Side-chain choices in a minibinder for very short patch repair endonuclease

A tryptophan, with a tyrosine beside it and other aromatic rings nearby, marks the site considered here on very short patch repair endonuclease, a bacterial DNA repair enzyme. Every structure and binding effect described below is inferred by computation, and none has been observed in an experiment.

Target sequence: MADTRSPDQRRRIMQSVKQKDTGPEIAVRKKLHSLGYRFRLHGRTLPGRPDLVFPSRKKVIFVHGCFWHGHDCSKGALPKSRLEYWKPKIEANKTRDERNVNELKKAGWDSLVLWQCEVARLDEAIDSVKRFLGPPGRQGSAD

Starting binder, a helical protein of 78 residues: QEDFENLSDEEIIQIPINGELANMARFRKAIRQLLEIAASGEELTEEEEAMLFPAAVQLGISDEEMKRRLEAARRAGQ

Predicted complex (target, then binder):
């Protein structure tokens, strides 16, 4: 077992808690794929690097962790301890999120945010996505 | 480090059922490792100590309970 006190191990610990919460995203994308939707993942060149990209529809979907993006829910609540550390970081994230959505809109893209807490109720979250996207596209093409 | 990058295709297919469990396990492991560092007598960095509290929120651990665990770990490291 590796020494948990090594500088490399400590860095990996912190990276693991900062990494994007991929569980909810994977659940959403697998369900959408099963319903016939086709998309690209992680739009590197788009503002905010959206999780799901539907190029022919000019639509993107973000799957946000409630804490990291400051959602008004129990999982998004700022902790009472170390608030002076967290509050400015979360506010900066929210400001950046707003800027990214505005830039996408200016470029002709519609965006939808799915929150961690919403994806916990997957069927409801998928219904919201279906209303946002419209019906699935033709087989074998990115929507 | 990307935990899901090391998953097999079969494990990835099953994640919709177990995705929240995998996330909770990741946070639980990180909290345990950080508390072990404190219990060894080493100081946590500002970021490491601050991270305990959002991780606790994700696990439903109260702020007060996390403080108690950190204090207990620090006491063990004296």
């Amino acid at each position: 077992m590796a020494d948990t006190r090594s500088p490399d191990q400590r860095r990996r610990i912190m990276q693991s808690v900062k990494q994007k919460d991929t569980g909810p995203e994977i659940a959403v994308r697998k369900k959408l794929h099963s319903l016939g939707y086709r998309f690209r993942l992680h739009g590197r060149t788009l503002p905010g690097r959206p999780d799901l990209v539907f190029p022919s529809r000019k639509k993107v979907i973000f799957v946000h962790g409630c804490f990291w993006h400051g959602h008004d829910c129990s999982k998004g609540a700022l902790p009472k301890s170390r608030l002076e550390y967290w509050k400015p970081k979360i506010e900066a994230n929210k400001t950046r999120d707003e800027r990214n959505v505005n830039e996408l809109k200016k470029a002709g893209w519609d965006s939808l945010v799915l929150w961690q807490c919403e994806v916990a109720r997957l069927d409801e979250a998928i219904d919201s996505v279906k209303r946002f996207l419209g019906p699935p596209g033709r087989q074998g093409s990115a929507d | 480090q990307e935990d899901f990058e090391n998953l097999s295709d079969e494990e990835i297919i099953q994640i919709p059922i177990n995705g929240e469990l995998a996330n909770m396990a990741r946070f639980r492991k990180a909290i345990r490792q950080l508390l072990e560092i404190a219990a060894s007598g080493e100081e946590l960095t500002e970021e490491e100590e601050a991270m305990l509290f959002p991780a606790a929120v994700q696990l439903g651990i109260s702020d007060e309970e996390m403080k108690r665990r950190l204090e207990a770990a620090r006491r063990a490291g004296q």

That tryptophan is the target's Trp86, and it faces the binder's third helix. The binder's second helix runs along target Ile13, Ser16 and Val17, its first lies near target Lys30, and its fourth meets the target loop around Ser81. Each round makes one or more replacements in the current lead, the best design so far.

1. What happens when Ile12Gly, Gln33Tyr and Ala50Leu enter the starting design together? Prediction: affinity is expected to stay about the same. Glycine in the first helix gives up the contact with target Lys30, while tyrosine in the second keeps target Ile13 and adds Thr4 and Gln9. Leucine in the third retains alanine's neighbors but loses its backbone hydrogen bond to target Trp86. The pose shifts, and gains may be offsetting losses. The starting design remains the current lead.

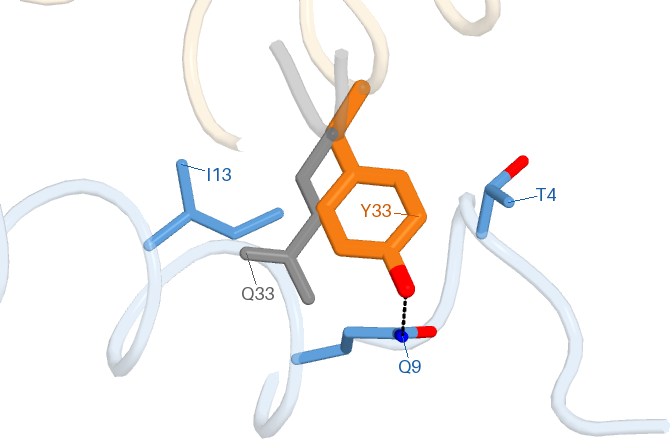
Gln33Tyr near target Thr4, Gln9 and Ile13, with the old side chain gray, the new one orange and target residues blue. Here and below, any dashes link polar atoms that lie close in one sampled model; the text follows the consensus of the predictions, so the two can differ.

2. How does the third helix respond to Pro54Met? Prediction: the replacement is expected to enhance affinity greatly. Proline lies against target Phe67, Pro79 and Trp86, whereas methionine, in a shifted pose, meets Phe67, Trp68 and Trp86. A flexible, sulfur-containing side chain plausibly suits this aromatic cluster, and removing a proline may also relieve strain in the helix. Met54 is carried forward.

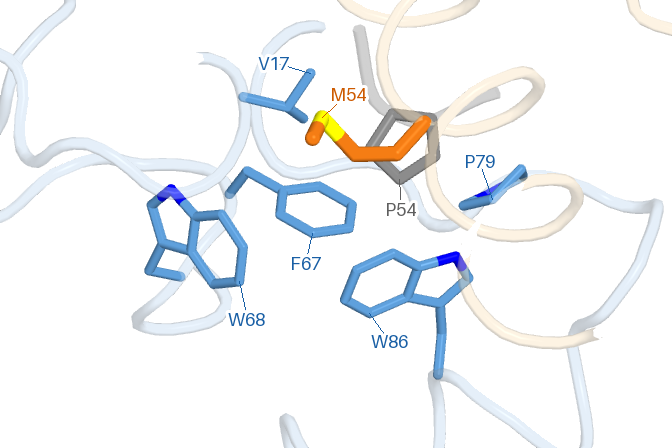
Pro54Met with target Val17, Phe67, Trp68, Pro79 and Trp86.

3. What follows from Ile37Ser, Ser40Gln and Met51Glu? Prediction: this set is computed to be strongly unfavorable. In the second helix, Ser37 only grazes the target where isoleucine rested against Thr4 and Arg10, and Gln40 loses touch with target Arg5. In the third, Glu51 stays beside target Met14, Lys18 and Trp86 but loses Val17. Burying a carboxylate in largely nonpolar surroundings is probably costly, though the three effects cannot be separated. None is kept.

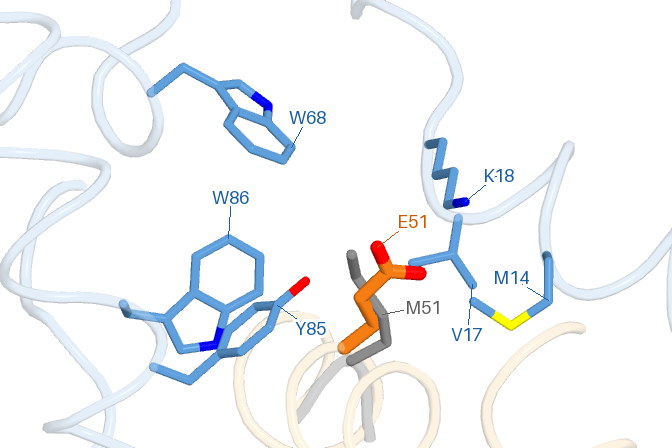
Met51Glu with target Met14, Val17, Lys18, Trp68, Tyr85 and Trp86.

4. Does Ile13Asn, in the binder's first helix, make a difference? Prediction: it is expected to enhance affinity. Isoleucine touches target Lys30, while asparagine only brushes Lys31, Leu122 and Asp123. The benefit may come from its neighbors: binder Asp9 gains a salt bridge to target Lys31, binder Ile12 reaches the same lysine, and binder Ile15 meets target Ala27. Asn13 joins the current lead.

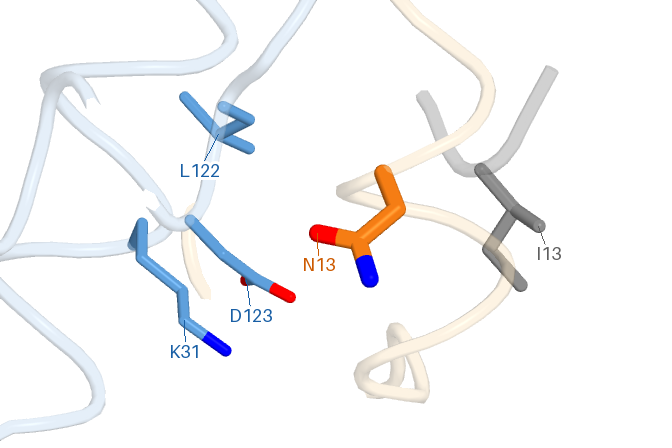
Ile13Asn near target Lys31, Leu122 and Asp123, with the old binder laid onto the new pose.

5. And one position earlier, what does Ile12Tyr do? Prediction: the change is computed to be unfavorable. Isoleucine contacts both Lys30 and Lys31 of the target, but tyrosine keeps only Lys30. The binder shifts, losing its Asp9 salt bridge and the contacts of its Ile15 and Pro16 with target Ala27. The larger ring may keep this helix from seating as before, and Ile12 stays.

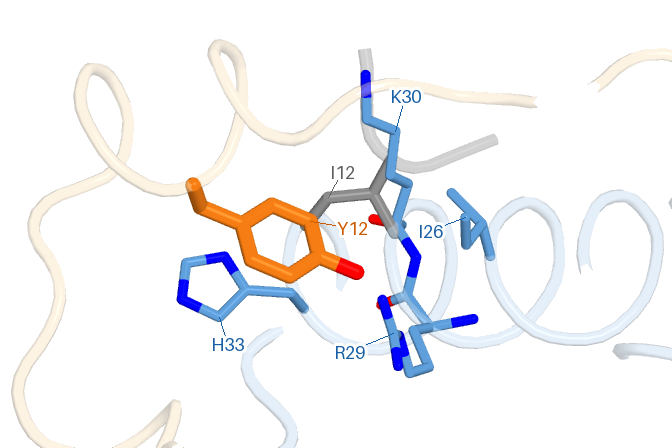
Ile12Tyr near target Ile26, Arg29, Lys30 and His33, with the old binder superimposed on the new pose.

6. What should we expect from Gln1Leu, Ile12Phe and Gln33Val? Prediction: together they are expected to reduce affinity. Binder position 1 has no lasting contact either way, and Val33 touches target Ile13 as glutamine does. Phe12 keeps target Lys30 and trades Lys31 for Arg29 and His33, while the binder's Asp9 salt bridge again disappears. The resemblance to round 5 casts suspicion on the ring, without isolating it. The current lead stands.

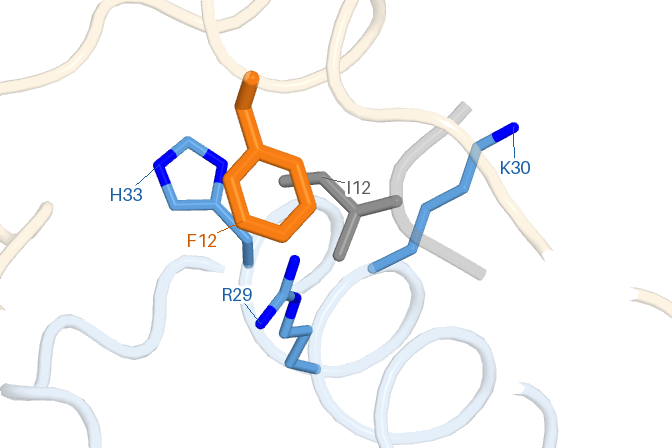
Ile12Phe near target Arg29, Lys30 and His33, with the old binder overlaid on the new pose.

7. Where do Gln1Met, Asp3Ala and Glu36Met take the design? Prediction: the combination is computed to be roughly neutral. Binder Met1 finds no stable partner, Ala3 gives up a salt bridge to target Lys30, and Met36 loses a faint contact with target Arg5. A salt bridge from a loop near the chain's end may be worth little, or new contacts elsewhere may compensate. These replacements are left behind.

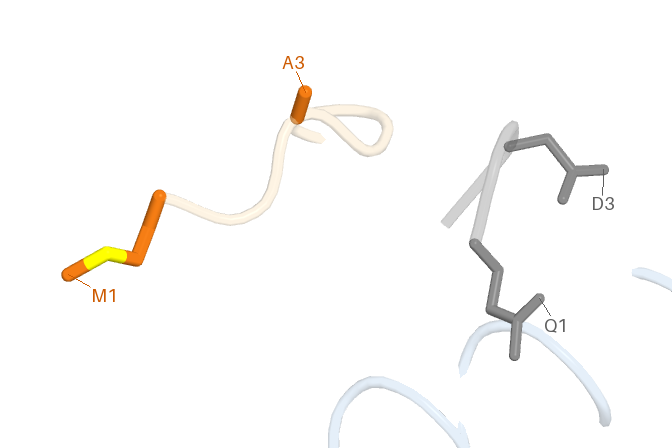
Asp3Ala and Gln1Met, with the old binder laid onto the new pose and no target residue close enough to draw.

8. How do Asn13Arg, Asn23Thr and Leu34Trp fare as a group? Prediction: they are computed to be favorable. In the second helix, tryptophan extends leucine's contact with target Ile13 across Met14 and Val17, a nonpolar strip suited to a broad ring. Thr23 stays against target Asp21 without asparagine's hydrogen bond, and Arg13 trades its faint contacts for a light touch on target Lys30. Binder Glu20 loses a hydrogen bond to target Gln116 but also escapes the like charge of Asp21. No single replacement can take the credit, and all three are carried forward.

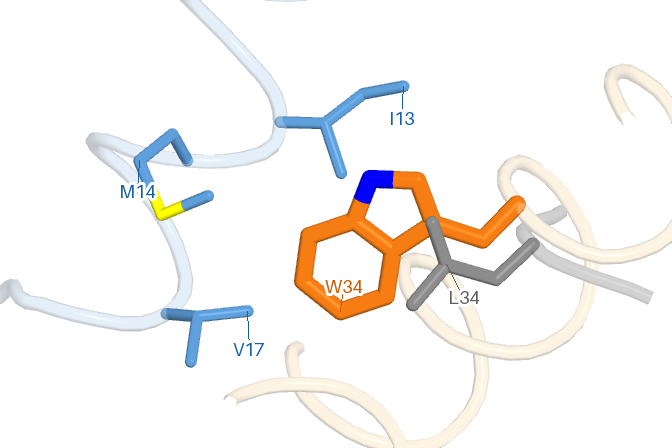
Leu34Trp with target Ile13, Met14 and Val17.

9. What comes of Arg26Lys in the second helix? Prediction: little change in affinity is expected. Arginine donates a hydrogen bond to the backbone of target Ser16 and lies against Ser16 and Gln19. Lysine only skims those residues and Val17. Since the lost bond carries no clear cost, the retained positive charge or long side chain may be what counts. The current lead keeps Arg26.

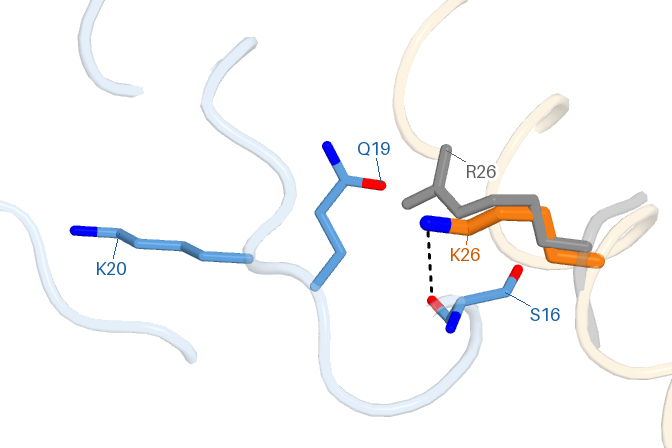
Arg26Lys with target Ser16, Gln19 and Lys20.

10. What about Arg26Gln at the same position? Prediction: this replacement is expected to reduce affinity. Glutamine makes the same glancing contacts as lysine, but the pose shifts and binder Ile12 parts from target Lys30. Both replacements lose the hydrogen bond, so glutamine's missing charge or shorter reach is the likelier explanation. It is not adopted.

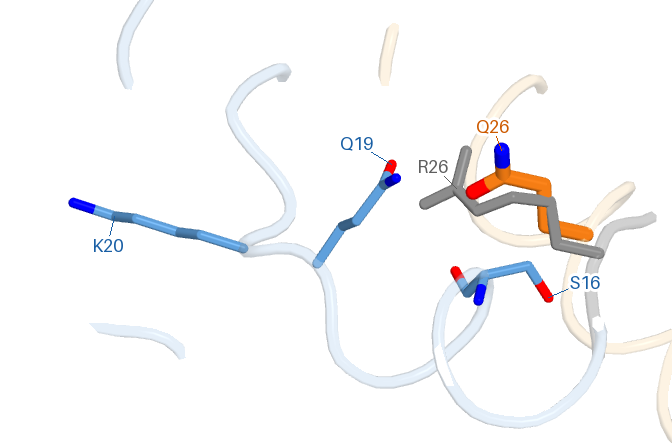
Arg26Gln with target Ser16, Gln19 and Lys20.

11. What does Ala50Leu do on its own? Prediction: it is computed to be unfavorable. Both side chains sit against target Arg82, Tyr85 and Trp86, but with leucine the binder's backbone hydrogen bond to Trp86 disappears. So do the salt bridge from binder Glu49 to target Arg82 and a hydrogen bond from binder Asp63 to target Ser81. The extra bulk probably disturbs a close fit, and Ala50 stays.

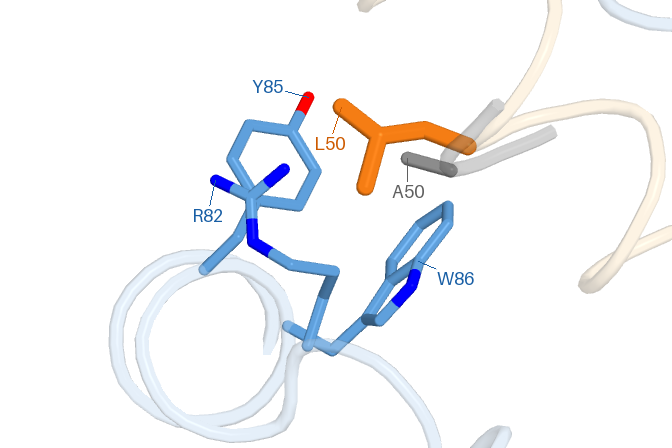
Ala50Leu with target Arg82, Tyr85 and Trp86.

12. And Gln33Tyr on its own? Prediction: expected affinity is essentially unchanged. Glutamine touches only target Ile13, whereas tyrosine also reaches Arg5, Gln9 and Arg10 and forms hydrogen bonds to the backbone of Thr4 and Arg10. The contacts do not explain why this brings no benefit, a reminder that a larger interface need not rank higher. Gln33 remains.

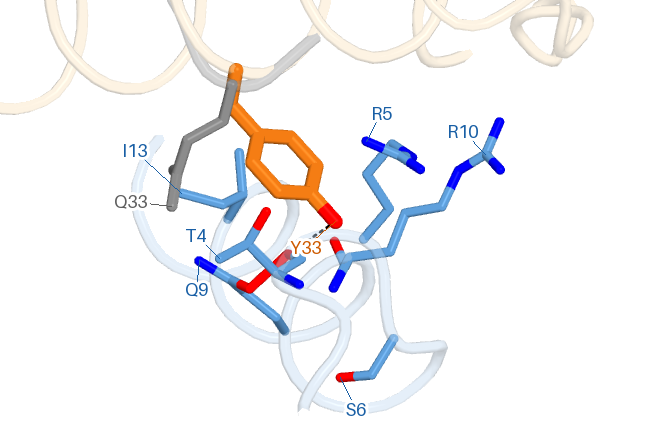
Gln33Tyr with target Thr4, Arg5, Ser6, Gln9, Arg10 and Ile13.

13. What if three acidic residues change at once, through Glu5Val, Glu47Leu and Asp63Trp? Prediction: the trio is expected to reduce affinity sharply. Val5 adds only a slight touch on target Phe39. Leu47 keeps target Met14 and gains Tyr85 but forfeits the salt bridge to Lys18. In the fourth helix, Asp63 forms hydrogen bonds with the backbone of target Lys80 and Ser81 and with the serine hydroxyl, whereas tryptophan hardly reaches Ser81. Losing these polar links is a plausible cause, with each one's share unknown. The current lead is retained.

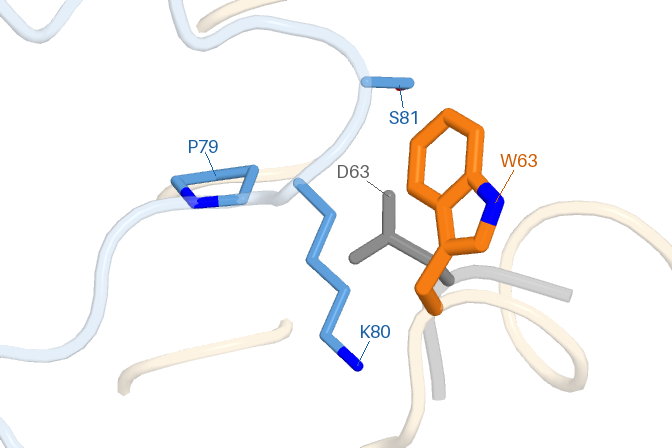
Asp63Trp with target Pro79, Lys80 and Ser81.

14. How does the design take Phe4Glu, Trp34Leu and Glu49Leu? Prediction: the computed effect is about neutral. Binder Glu4 loses the contact with target Phe39, Leu34 keeps target Ile13 and Met14 but not Val17, and Leu49 touches target Arg82 without a salt bridge. Unless opposing effects cancel, these contacts seem dispensable, which cautions against crediting round 8 to Trp34 alone. Nothing is carried forward.

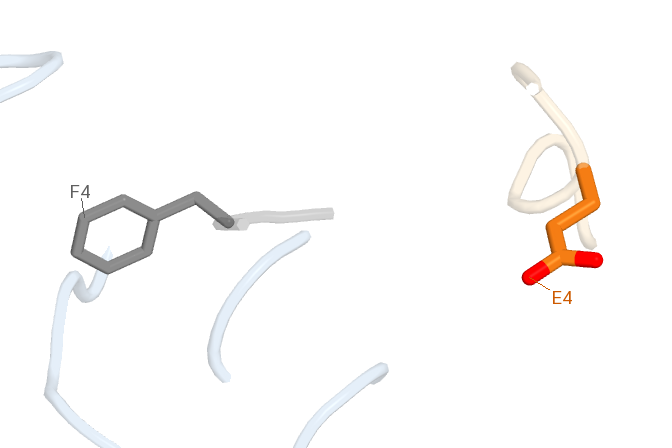
Phe4Glu, with the old binder superimposed on the new pose and no target residue near enough to draw.

15. What is the effect of Met54Arg? Prediction: it is computed to be highly unfavorable. Methionine nestles against target Phe67 and Trp86, while arginine leaves both and just grazes His42, with the binder in a different pose. Although arginine can stack on aromatic rings, this pocket apparently cannot repay the cost of burying its charge. Met54 stays.

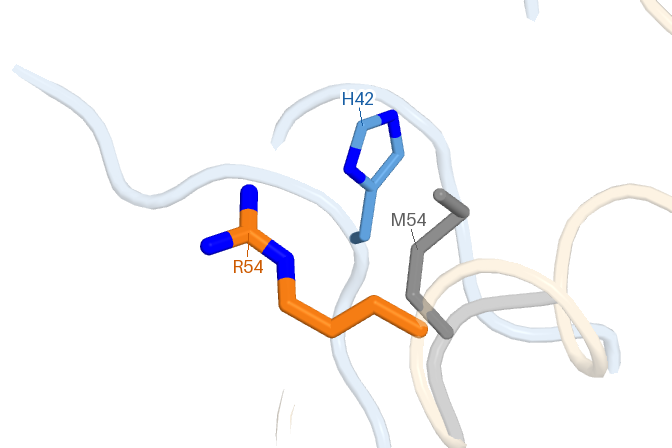
Met54Arg near target His42, with the old binder overlaid on the new pose.

16. What results from Glu47Ile, Ala50Ile and Asp63Asn? Prediction: a large reduction in affinity is expected. Binder Ile47 loses the salt bridge to target Lys18, and Ile50 loses the backbone hydrogen bond to target Trp86. Asn63, though close to aspartate in shape, keeps only a marginal contact with target Ser81. The same three links also fail in round 13, suggesting that they matter at least collectively. The set is not kept.

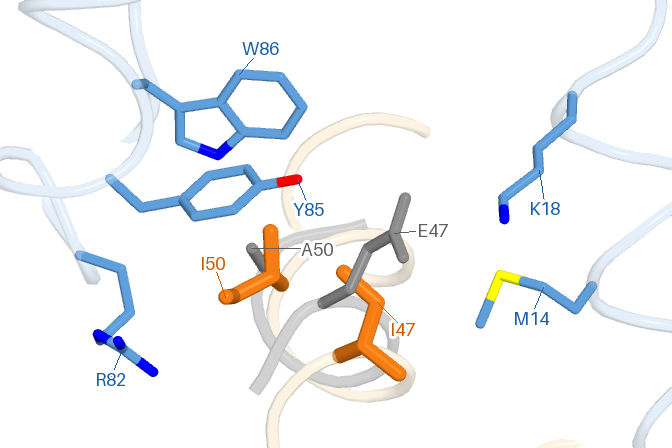
Ala50Ile and Glu47Ile with target Met14, Lys18, Arg82, Tyr85 and Trp86.

17. How does Arg26His compare with the current lead? Prediction: histidine is computed to be unfavorable. It loses the hydrogen bond to target Ser16 and the contact with Gln19, and only lightly meets Ser16 and Val17. Being shorter and mostly uncharged, it fits the inference drawn from lysine and glutamine that this position prefers length, positive charge or both. Arg26 is retained.

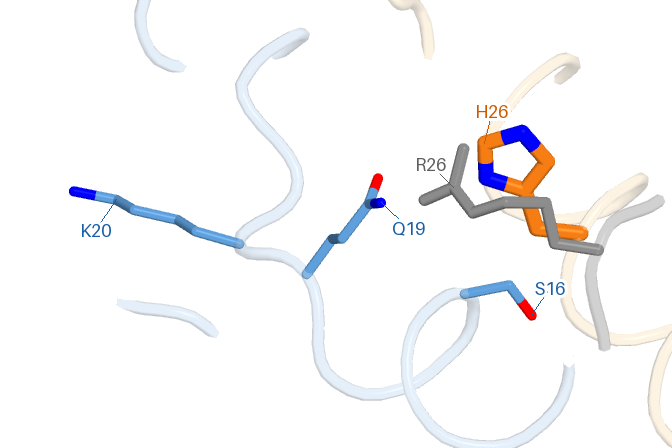
Arg26His with target Ser16, Gln19 and Lys20.

The best design overall comes from round 8 and is expected to have much higher affinity than the start. It carries Ile13Arg (by way of asparagine), Asn23Thr, Leu34Trp and Pro54Met, and its interface is modelled with confidence.

Final sequence: QEDFENLSDEEIRQIPINGELATMARFRKAIRQWLEIAASGEELTEEEEAMLFMAAVQLGISDEEMKRRLEAARRAGQ

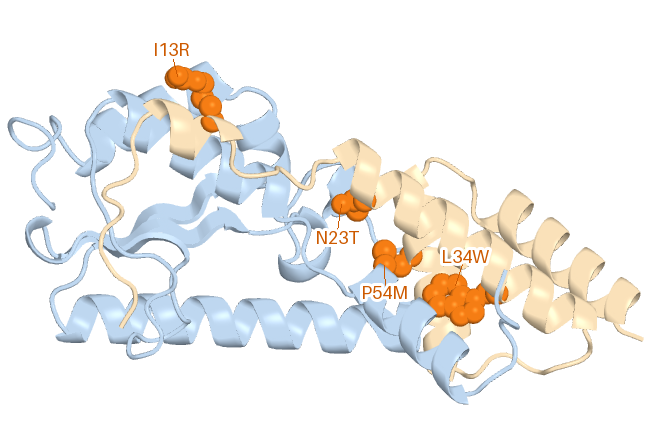
The whole final complex, with the target pale blue, the binder pale orange and the side chains that differ from the start as orange spheres.

So what does this target want from a binder? The predictions favor a third helix that fits closely against the aromatic cluster around target Trp86. The clearest preference is for methionine at binder position 54, over proline or arginine, along with a small alanine at 50. Rounds with several replacements also point, less directly, to nonpolar Met51, to Glu47 paired with target Lys18, and to Asp63 hydrogen-bonded to the target's Lys80 and Ser81.

Along the second helix, the predictions favor a long, positive side chain at binder position 26, either arginine or lysine. Position 33 accepts glutamine or tyrosine, and 34 appears to accept leucine or tryptophan. In the first helix, position 12 does better with isoleucine than with an aromatic ring, and 13 does better with asparagine than with isoleucine, with arginine also accommodated. The computed results argue against charge at 54 and probably 51, extra bulk at 50, shorter neutral residues at 26, and giving up the acidic side chains at 47 and 63 together.